# Substitutions in a nanobody designed against a RimI-like acetylase

The target is the ribosomal protein S18 acetylase RimI-like enzyme from *Allobranchiibius*.

Target sequence: MIRERRQQDLDLLCEIAAALDVAPSSMSGTDPRAWLERDAVELAWVYDMAPVHVAPTTNVVGHVQLYRPTEASSIPALAVCTGRPAGALLAIGRFLIKPQAHDYGIARHLLKQSRSYIQRQGKTAVLDLNANSYLTAEFCEKYGFVDLPCEDPAVAPMIYVG

Starting nanobody, numbered sequentially rather than by an antibody scheme: QVQLVESGGGLVQPGGSLRLSCAASGFTMSDYTNSWVRQAPGEGFEWVSSITSSGRVVDGDSAKGRFTTSRDDAKNTLYLQMSNLQPEDTGVYYCATKLRPPDGLYITSWGQGTQVTVSS

Predicted complex (target, then binder):
């Protein structure tokens, strides 16, 4: 079940981030909690596999954040590469999947939720593949994203075209 | 080893047409998304169009209605057919493909570009 991220989820998310074999490029050299709380976050979701119940039990296995573009992130490069005003964009990032949870289609659900939300806001969804090492170009293309070239060699942008 | 080589640029009058080509070697173009990008003098890069591995063409704002992107998989070559060219279309046109080394991050491979000049 996808739900909004809570403060209590941050400890579990830090554990997931620290357990990754390959750290996301946007996290390099940064404490995971500081990384999750950095940038102008529009919204953050988790995938919680805990049974739907009144109990406080949680089993967070996936995460995504949506960002408004700022000068302090790779998102200004995404605005340049797309030729769109930064205010017209929402970026998908901090995409985390617990290693063993891959087989449950969690990435598919989080990506579809993200693009649907952004579309309802009247904005264009973008992402940087190098900042989201779990995602591949082939995977995102299945869900309506298209690669864009970018002058910045560190940025691998994709734009949702539907 | 990976190489992209653009050709077909030149001087054309307003309203004219050109066909650009991008020949690839060292990789199979149809495995990736391939793009056309242009740069006017003193300007930044502007995305023109892309074609995905499945053959879906996505145009940037500048290409809609005037430019047609295609790929010949047998020749490993990307094409840009430009029509009704105007002085603002003047610039260097680049072919670009985003590649992923087996153990690395995505990188963009660029050609050297071909000059298009639209002048009366």
């Amino acid at each position: 079940m996808i739900r909004e991220r809570r403060q209590q989820d941050l400890d579990l998310l830090c554990e997931i981030a620290a357990a990754l074999d390959v750290a996301p490029s946007s996290m390099s050299g940064t404490d995971p909690r500081a990384w999750l709380e950095r940038d102008a976050v529009e919204l953050a979701w988790v995938y919680d596999m805990a049974p739907v119940h009144v109990a406080p039990t949680t089993n967070v296995v996936g995460h995504v954040q949506l960002y408004r573009p700022t000068e302090a992130s790779s998102i200004p490069a995404l605005a340049v590469c797309t030729g769109r005003p930064a205010g017209a964009l929402l970026a998908i990032g901090r995409f985390l999947i617990k290693p063993q949870a891959h087989d449950y289609g969690i990435a598919r659900h989080l990506l579809k939720q993200s693009r649907s939300y952004i579309q309802r806001q009247g904005k264009t969804a973008v992402l940087d593949l190098n900042a989201n090492s779990y995602l591949t170009a082939e995977f995102c293309e299945k869900y309506g994203f298209v690669d864009l070239p970018c002058e910045d060699p560190a940025v691998a942008p994709m734009i949702y075209v539907g | 080893q990976v190489q992209l080589v653009e050709s077909g640029g030149g001087l054309v009058q307003p309203g004219g047409s050109l066909r650009l080509s991008c020949a690839a070697s060292g990789f199979t173009m149809s495995d990736y998304t391939n793009s056309w990008v242009r740069q006017a003098p003193g300007e930044g890069f502007e995305w023109v169009s892309s074609i995905t591995s499945s053959g879906r063409v996505v145009d940037g704002d500048s290409a809609k209605g005037r430019f047609t992107t295609s790929r010949d998989d047998a020749k490993n070559t990307l094409y840009l057919q430009m029509s009704n060219l105007q002085p603002e279309d003047t610039g260097v046109y680049y072919c670009a493909t985003k590649l992923r080394p087996p153990d690395g991050l995505y990188i963009t491979s660029w050609g050297q570009g071909t000059q298009v000049t639209v002048s009366s």

Every structure here, and every verdict on whether binding rises, falls or holds, is computed rather than measured.

## Step 1: Positions 96 and 106

Changing the nanobody's alanine 96 to methionine and tyrosine 106 to glutamine, both in CDR3, is predicted to weaken binding greatly. Originally, Ala96 rests against the target's Pro149, while Tyr106 lies against target residues Leu129, Ala137 and Ala156 and hydrogen-bonds to the Ala137 backbone. The variant cannot be placed reliably on the target. Crowding by methionine or loss of the aromatic ring could be responsible, and the starting design stays.

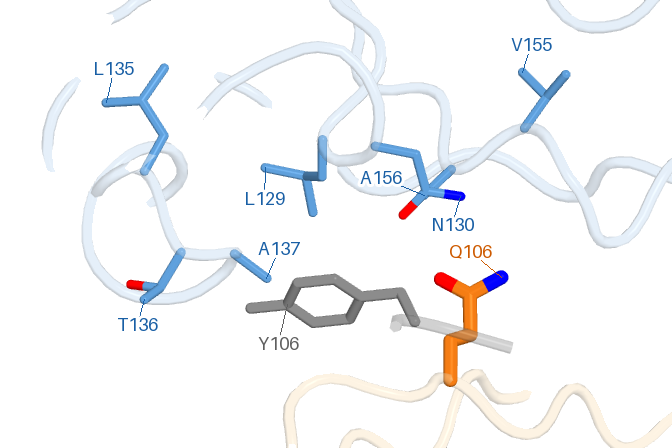
Tyrosine 106 to glutamine, with the old side chain gray, the new one orange and target residues, including Leu129, Ala137 and Ala156, blue. Here and below, any dashes link polar atoms that lie close in one sampled model; a bond that most other predictions lack is treated as absent in the text.

## Step 2: Positions 50 and 98

Serine 50 to threonine in CDR2, with lysine 98 to arginine in CDR3, is expected to help. Ser50 only grazes the target's strand at Val146 and Asp147, whereas Thr50 hydrogen-bonds to the Asp147 backbone. Arg98 preserves lysine's salt bridge to that aspartate, though it gives up hydrogen bonds to the target backbone at Leu148 and Pro157. The new bond from Thr50 may explain the gain, but neither substitution is tested alone. Both carry forward.

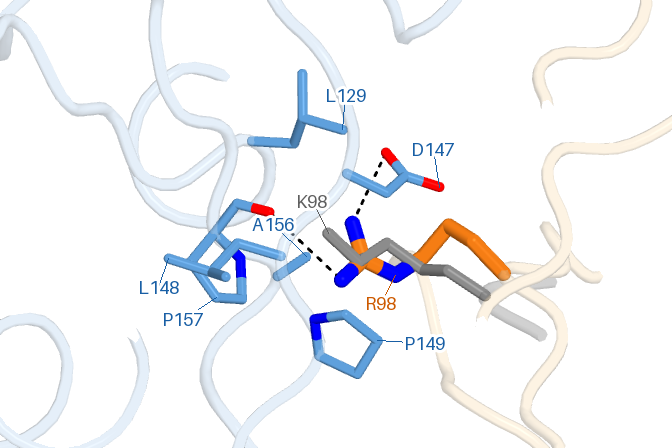
Lysine 98 to arginine beside the target's Asp147, Leu148, Ala156 and Pro157.

## Step 3: Positions 33, 105 and 106

With threonine 33 to isoleucine, leucine 105 to tyrosine and tyrosine 106 to glutamine, computed binding goes down sharply. In the best design so far, Thr33 in CDR1 hydrogen-bonds to the target's Glu141, which an isoleucine side chain cannot do, and Leu105 in CDR3 touches the target's Asn130. No dependable arrangement of the complex emerges. Gln106, shared with step 1, is a reasonable suspect, and all three substitutions are dropped.

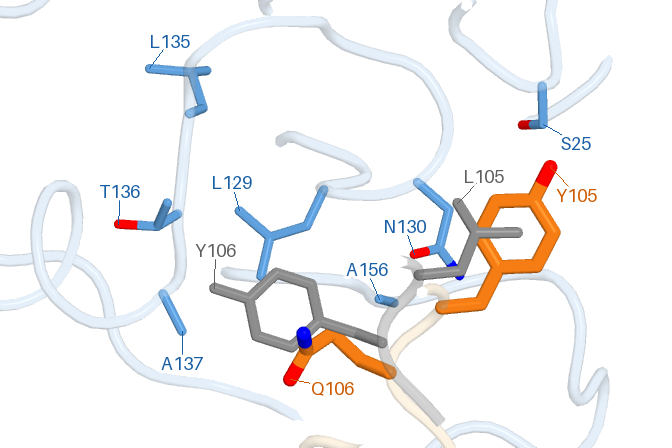
Tyrosine 106 to glutamine and leucine 105 to tyrosine near the target's Ser25, Leu129, Asn130 and Ala137.

## Step 4: Position 35

Serine 35 to leucine, in CDR1, is predicted to strengthen binding. Serine touches only the target's Pro149, while leucine reaches Asp147 and Leu148 too. Nearby, the nanobody's Thr33 gains a hydrogen bond to Asp147, Arg98 gains one to the Leu148 backbone, and Trp47 meets Pro149 as Ala96 and Trp110 lose touch with it. The larger nonpolar side chain probably fills space that serine leaves open. Leu35 joins the best design so far.

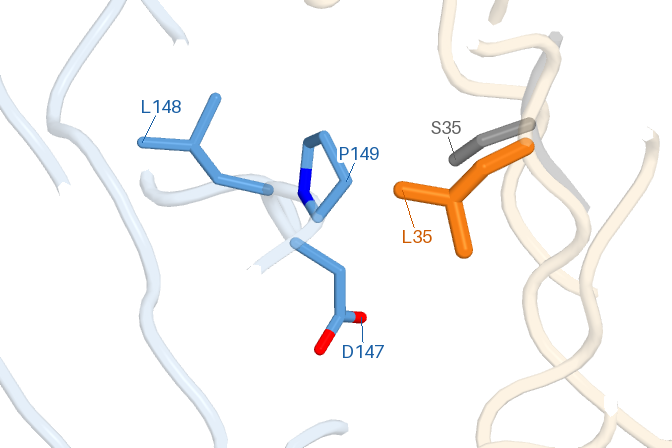
Serine 35 to leucine with the target's Asp147, Leu148 and Pro149.

## Step 5: Position 50

Threonine 50 to glutamate is computed to be highly unfavorable. Glu50 retains the hydrogen bond to the target's Asp147 backbone and also touches Val146, but it brings a negative charge close to that aspartate's own. Repulsion is the likely cost. Other interactions also disappear, including hydrogen bonds from Thr33 to the target's Glu141 and from the Phe45 backbone to the target's Glu151. Thr50 stays.

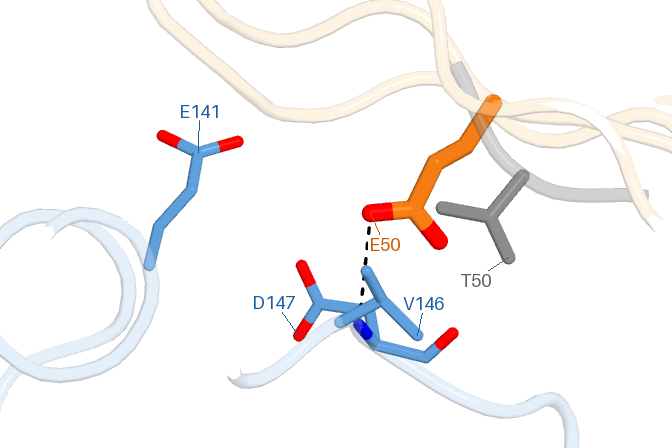
Threonine 50 to glutamate near the target's Glu141, Val146 and Asp147.

## Step 6: Positions 34, 105 and 107

The combination of asparagine 34 to threonine, leucine 105 to tyrosine and isoleucine 107 to histidine comes out ahead in the prediction. Tyr105 keeps leucine's contacts with the target's Ser25 and Asn130, extends to Val22 and hydrogen-bonds to the Ala23 backbone. A ring tipped with a hydroxyl seems well suited to this loop. Positions 34 in CDR1 and 107 in CDR3 make no lasting target contact before or after, so Tyr105 is the likeliest contributor, although indirect effects remain possible. All three are kept.

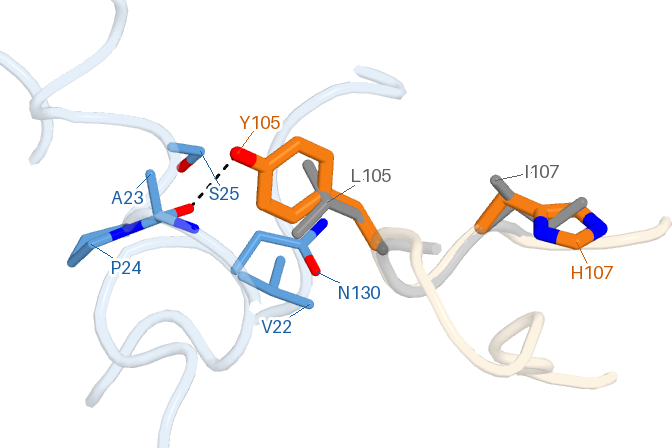
Leucine 105 to tyrosine and isoleucine 107 to histidine with the target's Val22, Ala23, Ser25 and Asn130.

## Step 7: Positions 105 and 106

Tyrosine 105 to serine plus tyrosine 106 to alanine is expected to hurt badly. Ser105 has no persistent hold on the target, and Ala106 merely brushes its Asn130, Pro153 and Ala156. These small side chains apparently cannot cover the surfaces that the rings occupy. A new salt bridge from the nanobody's Asp61 to the target's Arg84 does not make up the difference, and both tyrosines remain.

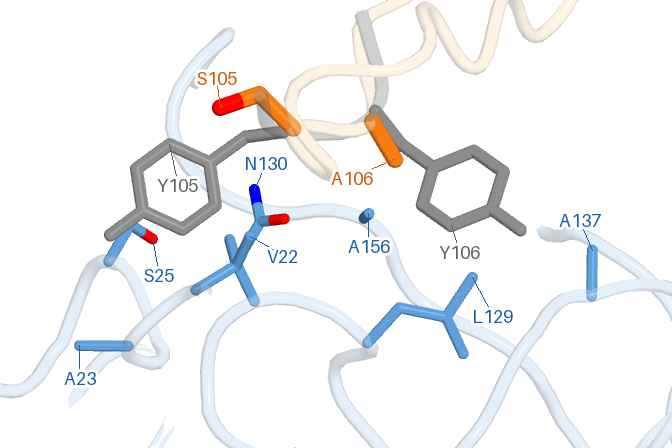
Tyrosine 105 to serine and tyrosine 106 to alanine among the target's Val22, Leu129, Asn130 and Ala156.

## Step 8: Positions 105 and 106

When the substitutions are tyrosine 105 to tryptophan and tyrosine 106 to threonine, computed binding falls steeply. Trp105 behaves much like tyrosine, keeping the bond to the target's Ala23 backbone and trading Val22 for Pro24. Thr106 still touches the target's Ala156 and bonds through its own backbone to Asn130, but loses Leu129 and Ala137. That points toward position 106, without clearing tryptophan. Neither is adopted.

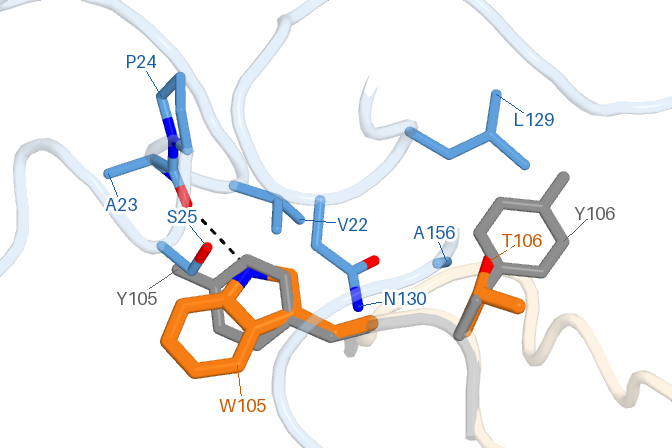
Tyrosine 105 to tryptophan and tyrosine 106 to threonine beside the target's Ala23, Pro24, Asn130 and Ala156.

## Step 9: Positions 35, 98 and 105

Leucine 35 to serine, arginine 98 to lysine and tyrosine 105 to leucine together come out far behind in the prediction. All restore starting residues. Lys98 makes the same salt bridge and backbone hydrogen bonds that Arg98 now does, but Ser35 reaches only the target's Pro149 and Leu105 only its Asn130. The thinner contact at 35 and 105 is the more plausible cause, and the best design so far is unchanged.

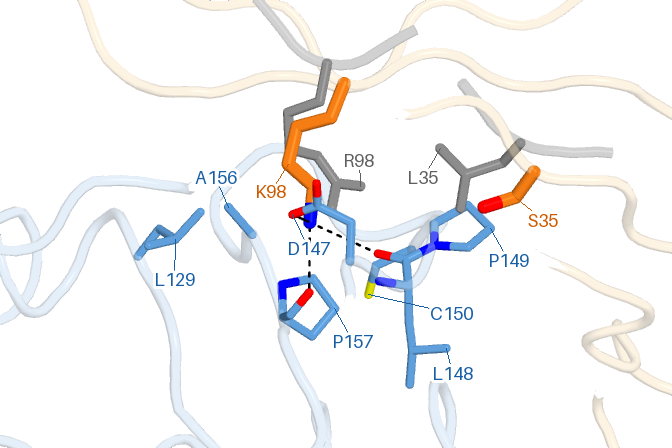
Arginine 98 to lysine and leucine 35 to serine with the target's Asp147, Leu148, Pro149 and Pro157.

## Step 10: Position 98

On its own, arginine 98 to phenylalanine is predicted to weaken binding severely. The ring lies against the target's Asp147 and Ala156, but it can neither pair with the aspartate's charge nor donate hydrogen bonds to the Leu148 and Pro157 backbone. Bulk seems a poor replacement for this polar network, so Arg98 is retained.

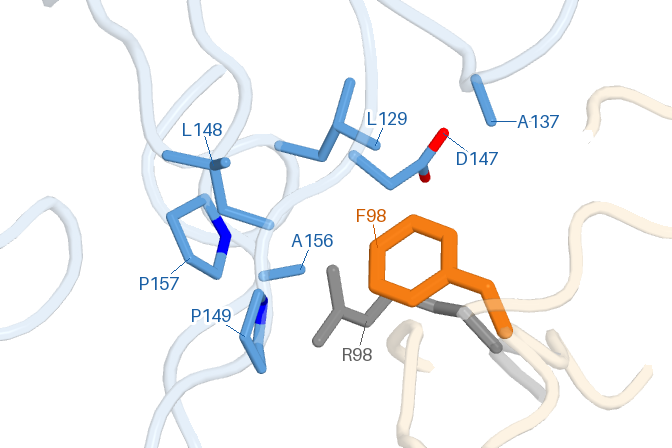
Arginine 98 to phenylalanine among the target's Asp147, Leu148, Ala156 and Pro157.

## Step 11: Position 58

Valine 58 to alanine, in CDR2, leaves computed binding about the same. Alanine still touches the target's Val146 and Val161, and the nanobody's Thr50 picks up contact with Val146. A methyl group appears sufficient for this nonpolar patch. With no clear gain, Val58 stays.

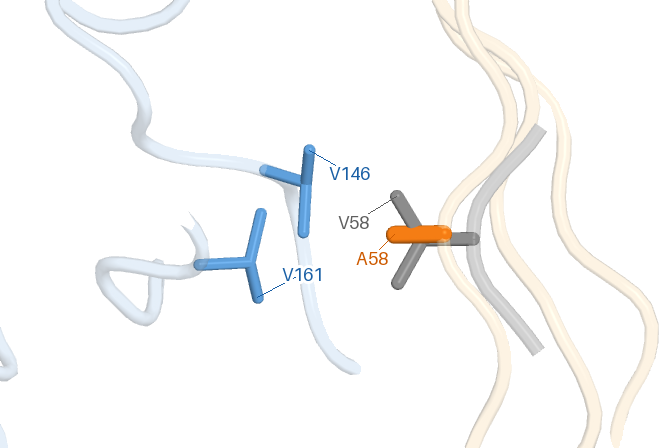
Valine 58 to alanine next to the target's Val146 and Val161.

## Step 12: Positions 56, 104 and 105

Arginine 56 to serine, glycine 104 to phenylalanine and tyrosine 105 to arginine are computed to be strongly unfavorable as a set. In CDR2, Ser56 loses arginine's hydrogen bond to the backbone of the target's Gly162. In CDR3, Gly104 skims the target's Val22, while Phe104 finds no stable contact. Arg105 keeps the bond to the target's Ala23 but misses Val22. These losses, or a loop strained without its glycine, could each contribute. The set is discarded.

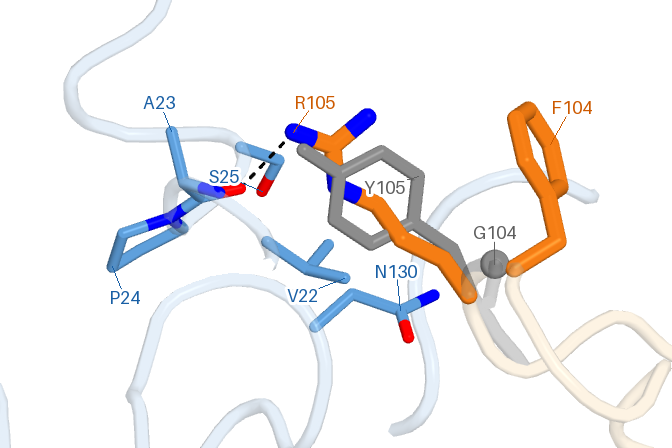
Tyrosine 105 to arginine and glycine 104 to phenylalanine near the target's Val22, Ala23, Ser25 and Asn130.

## Step 13: Positions 29, 35 and 56

After methionine 29 to leucine, leucine 35 to serine and arginine 56 to lysine, computed binding goes down by a wide margin. Position 29 in CDR1 has no regular target contact either way. Ser35 gives up the target's Asp147 and Leu148, and Thr33 loses its bond to that aspartate. Lys56 keeps a positive charge but not the bond to the target's Gly162. Both 35 and 56 may matter, and nothing carries forward.

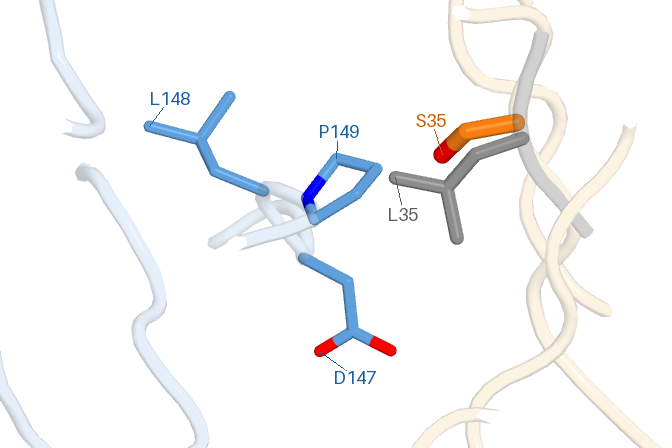
Leucine 35 to serine beside the target's Asp147, Leu148 and Pro149.

## Step 14: Positions 98 and 106

Pairing arginine 98 to isoleucine with tyrosine 106 to glutamine is expected to hurt greatly. Ile98 touches the target's Asp147 without a salt bridge, and Gln106 contacts only its Ala156. The nanobody shifts, and Thr50 loses its bond to the target backbone. Removing both anchors presumably lets it slide, and the variant is set aside.

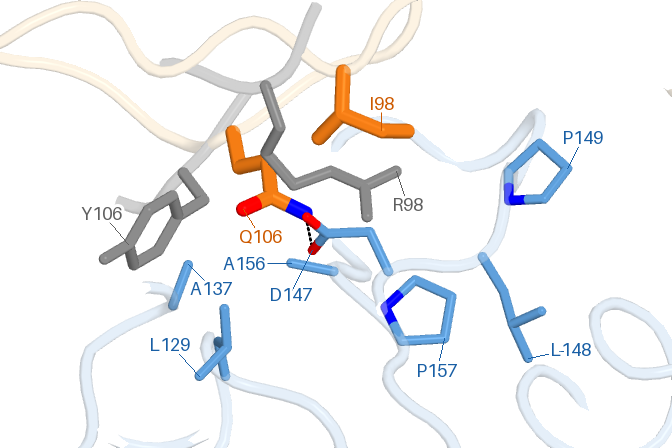
Arginine 98 to isoleucine and tyrosine 106 to glutamine with the target's Leu129, Ala137, Asp147 and Ala156.

## Step 15: Positions 105 and 106

Tyrosine 105 to leucine with tyrosine 106 to threonine finishes far behind in the prediction. Leu105 holds only the target's Asn130, and Thr106 again misses its Leu129 and Ala137. Contacts form elsewhere, between the nanobody's Trp47 and the target's Cys81 and Ile159 for example, but they appear unable to replace the rings. Both tyrosines stay.

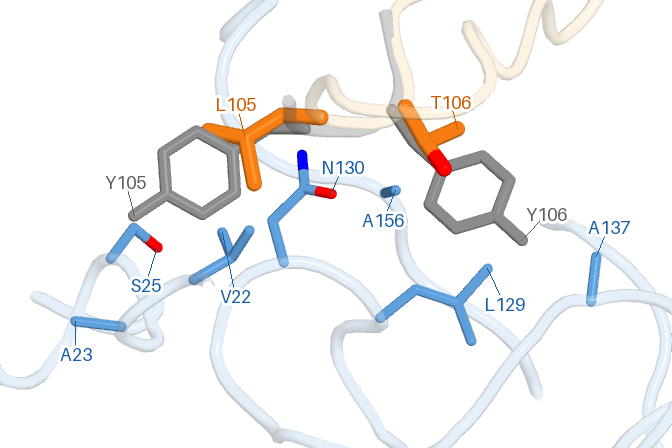
Tyrosine 105 to leucine and tyrosine 106 to threonine near the target's Val22, Leu129, Asn130 and Ala137.

## Step 16: Positions 53, 58 and 98

Serine 53 to aspartate, valine 58 to leucine and arginine 98 to asparagine are predicted to weaken binding drastically. The modelled complex is too uncertain for its contacts to explain why. Asn98 lacks the charge that pairs with the target's Asp147. In CDR2, Asp53 could repel the target's Glu141, which serine just grazes, and Leu58 adds bulk where valine meets the target's Val146 and Val161. None is kept.

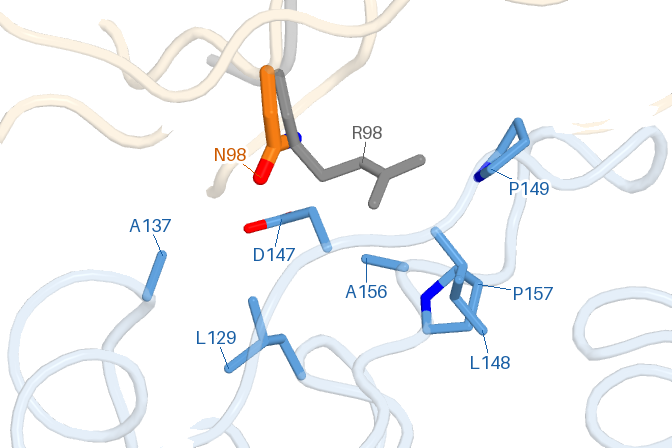
Arginine 98 to asparagine, overlaid on the earlier design's pose, with the target's Asp147, Leu148, Ala156 and Pro157.

## The resulting design and what the target favors

The best design overall comes from step 6 and is predicted to bind far better than the start. It carries Thr34, Leu35, Thr50, Arg98, Tyr105 and His107.

Final sequence: QVQLVESGGGLVQPGGSLRLSCAASGFTMSDYTTLWVRQAPGEGFEWVSTITSSGRVVDGDSAKGRFTTSRDDAKNTLYLQMSNLQPEDTGVYYCATRLRPPDGYYHTSWGQGTQVTVSS

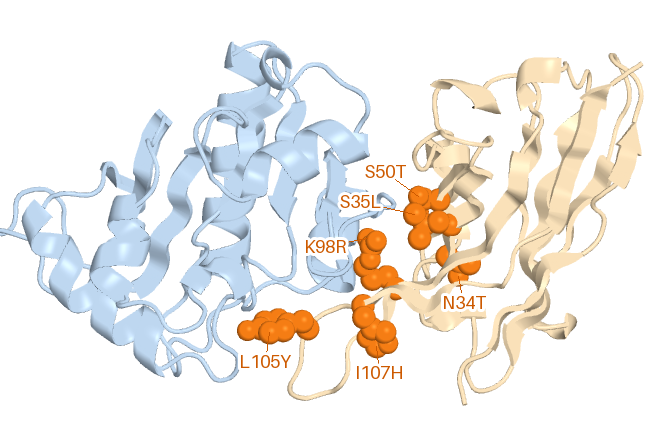
The whole final complex, with the target pale blue, the nanobody pale orange and side chains that differ from the start as orange spheres.

The predictions favor a binder that surrounds the target's Asp147, Leu148 and Pro149. That means a positively charged hydrogen-bond donor at 98, a nonpolar side chain such as leucine at 35, and small, neutral hydrogen-bonding residues at 33 and 50, with framework Val37 and Trp47 adding nonpolar contact. They also favor neighboring tyrosines in CDR3: Tyr105 for the target loop from Val22 to Ser25, and Tyr106 for the target's Leu129, Ala137 and Ala156. Arg56 may add a useful backbone bond, while position 58 accepts valine or alanine.

The predictions argue against a negative charge at 50, an uncharged residue at 98, serine at 35 and smaller, nonaromatic residues at 106. Single substitutions support the advice at 35, 50, 58 and 98, whereas the rest is inferred from contacts and combined changes.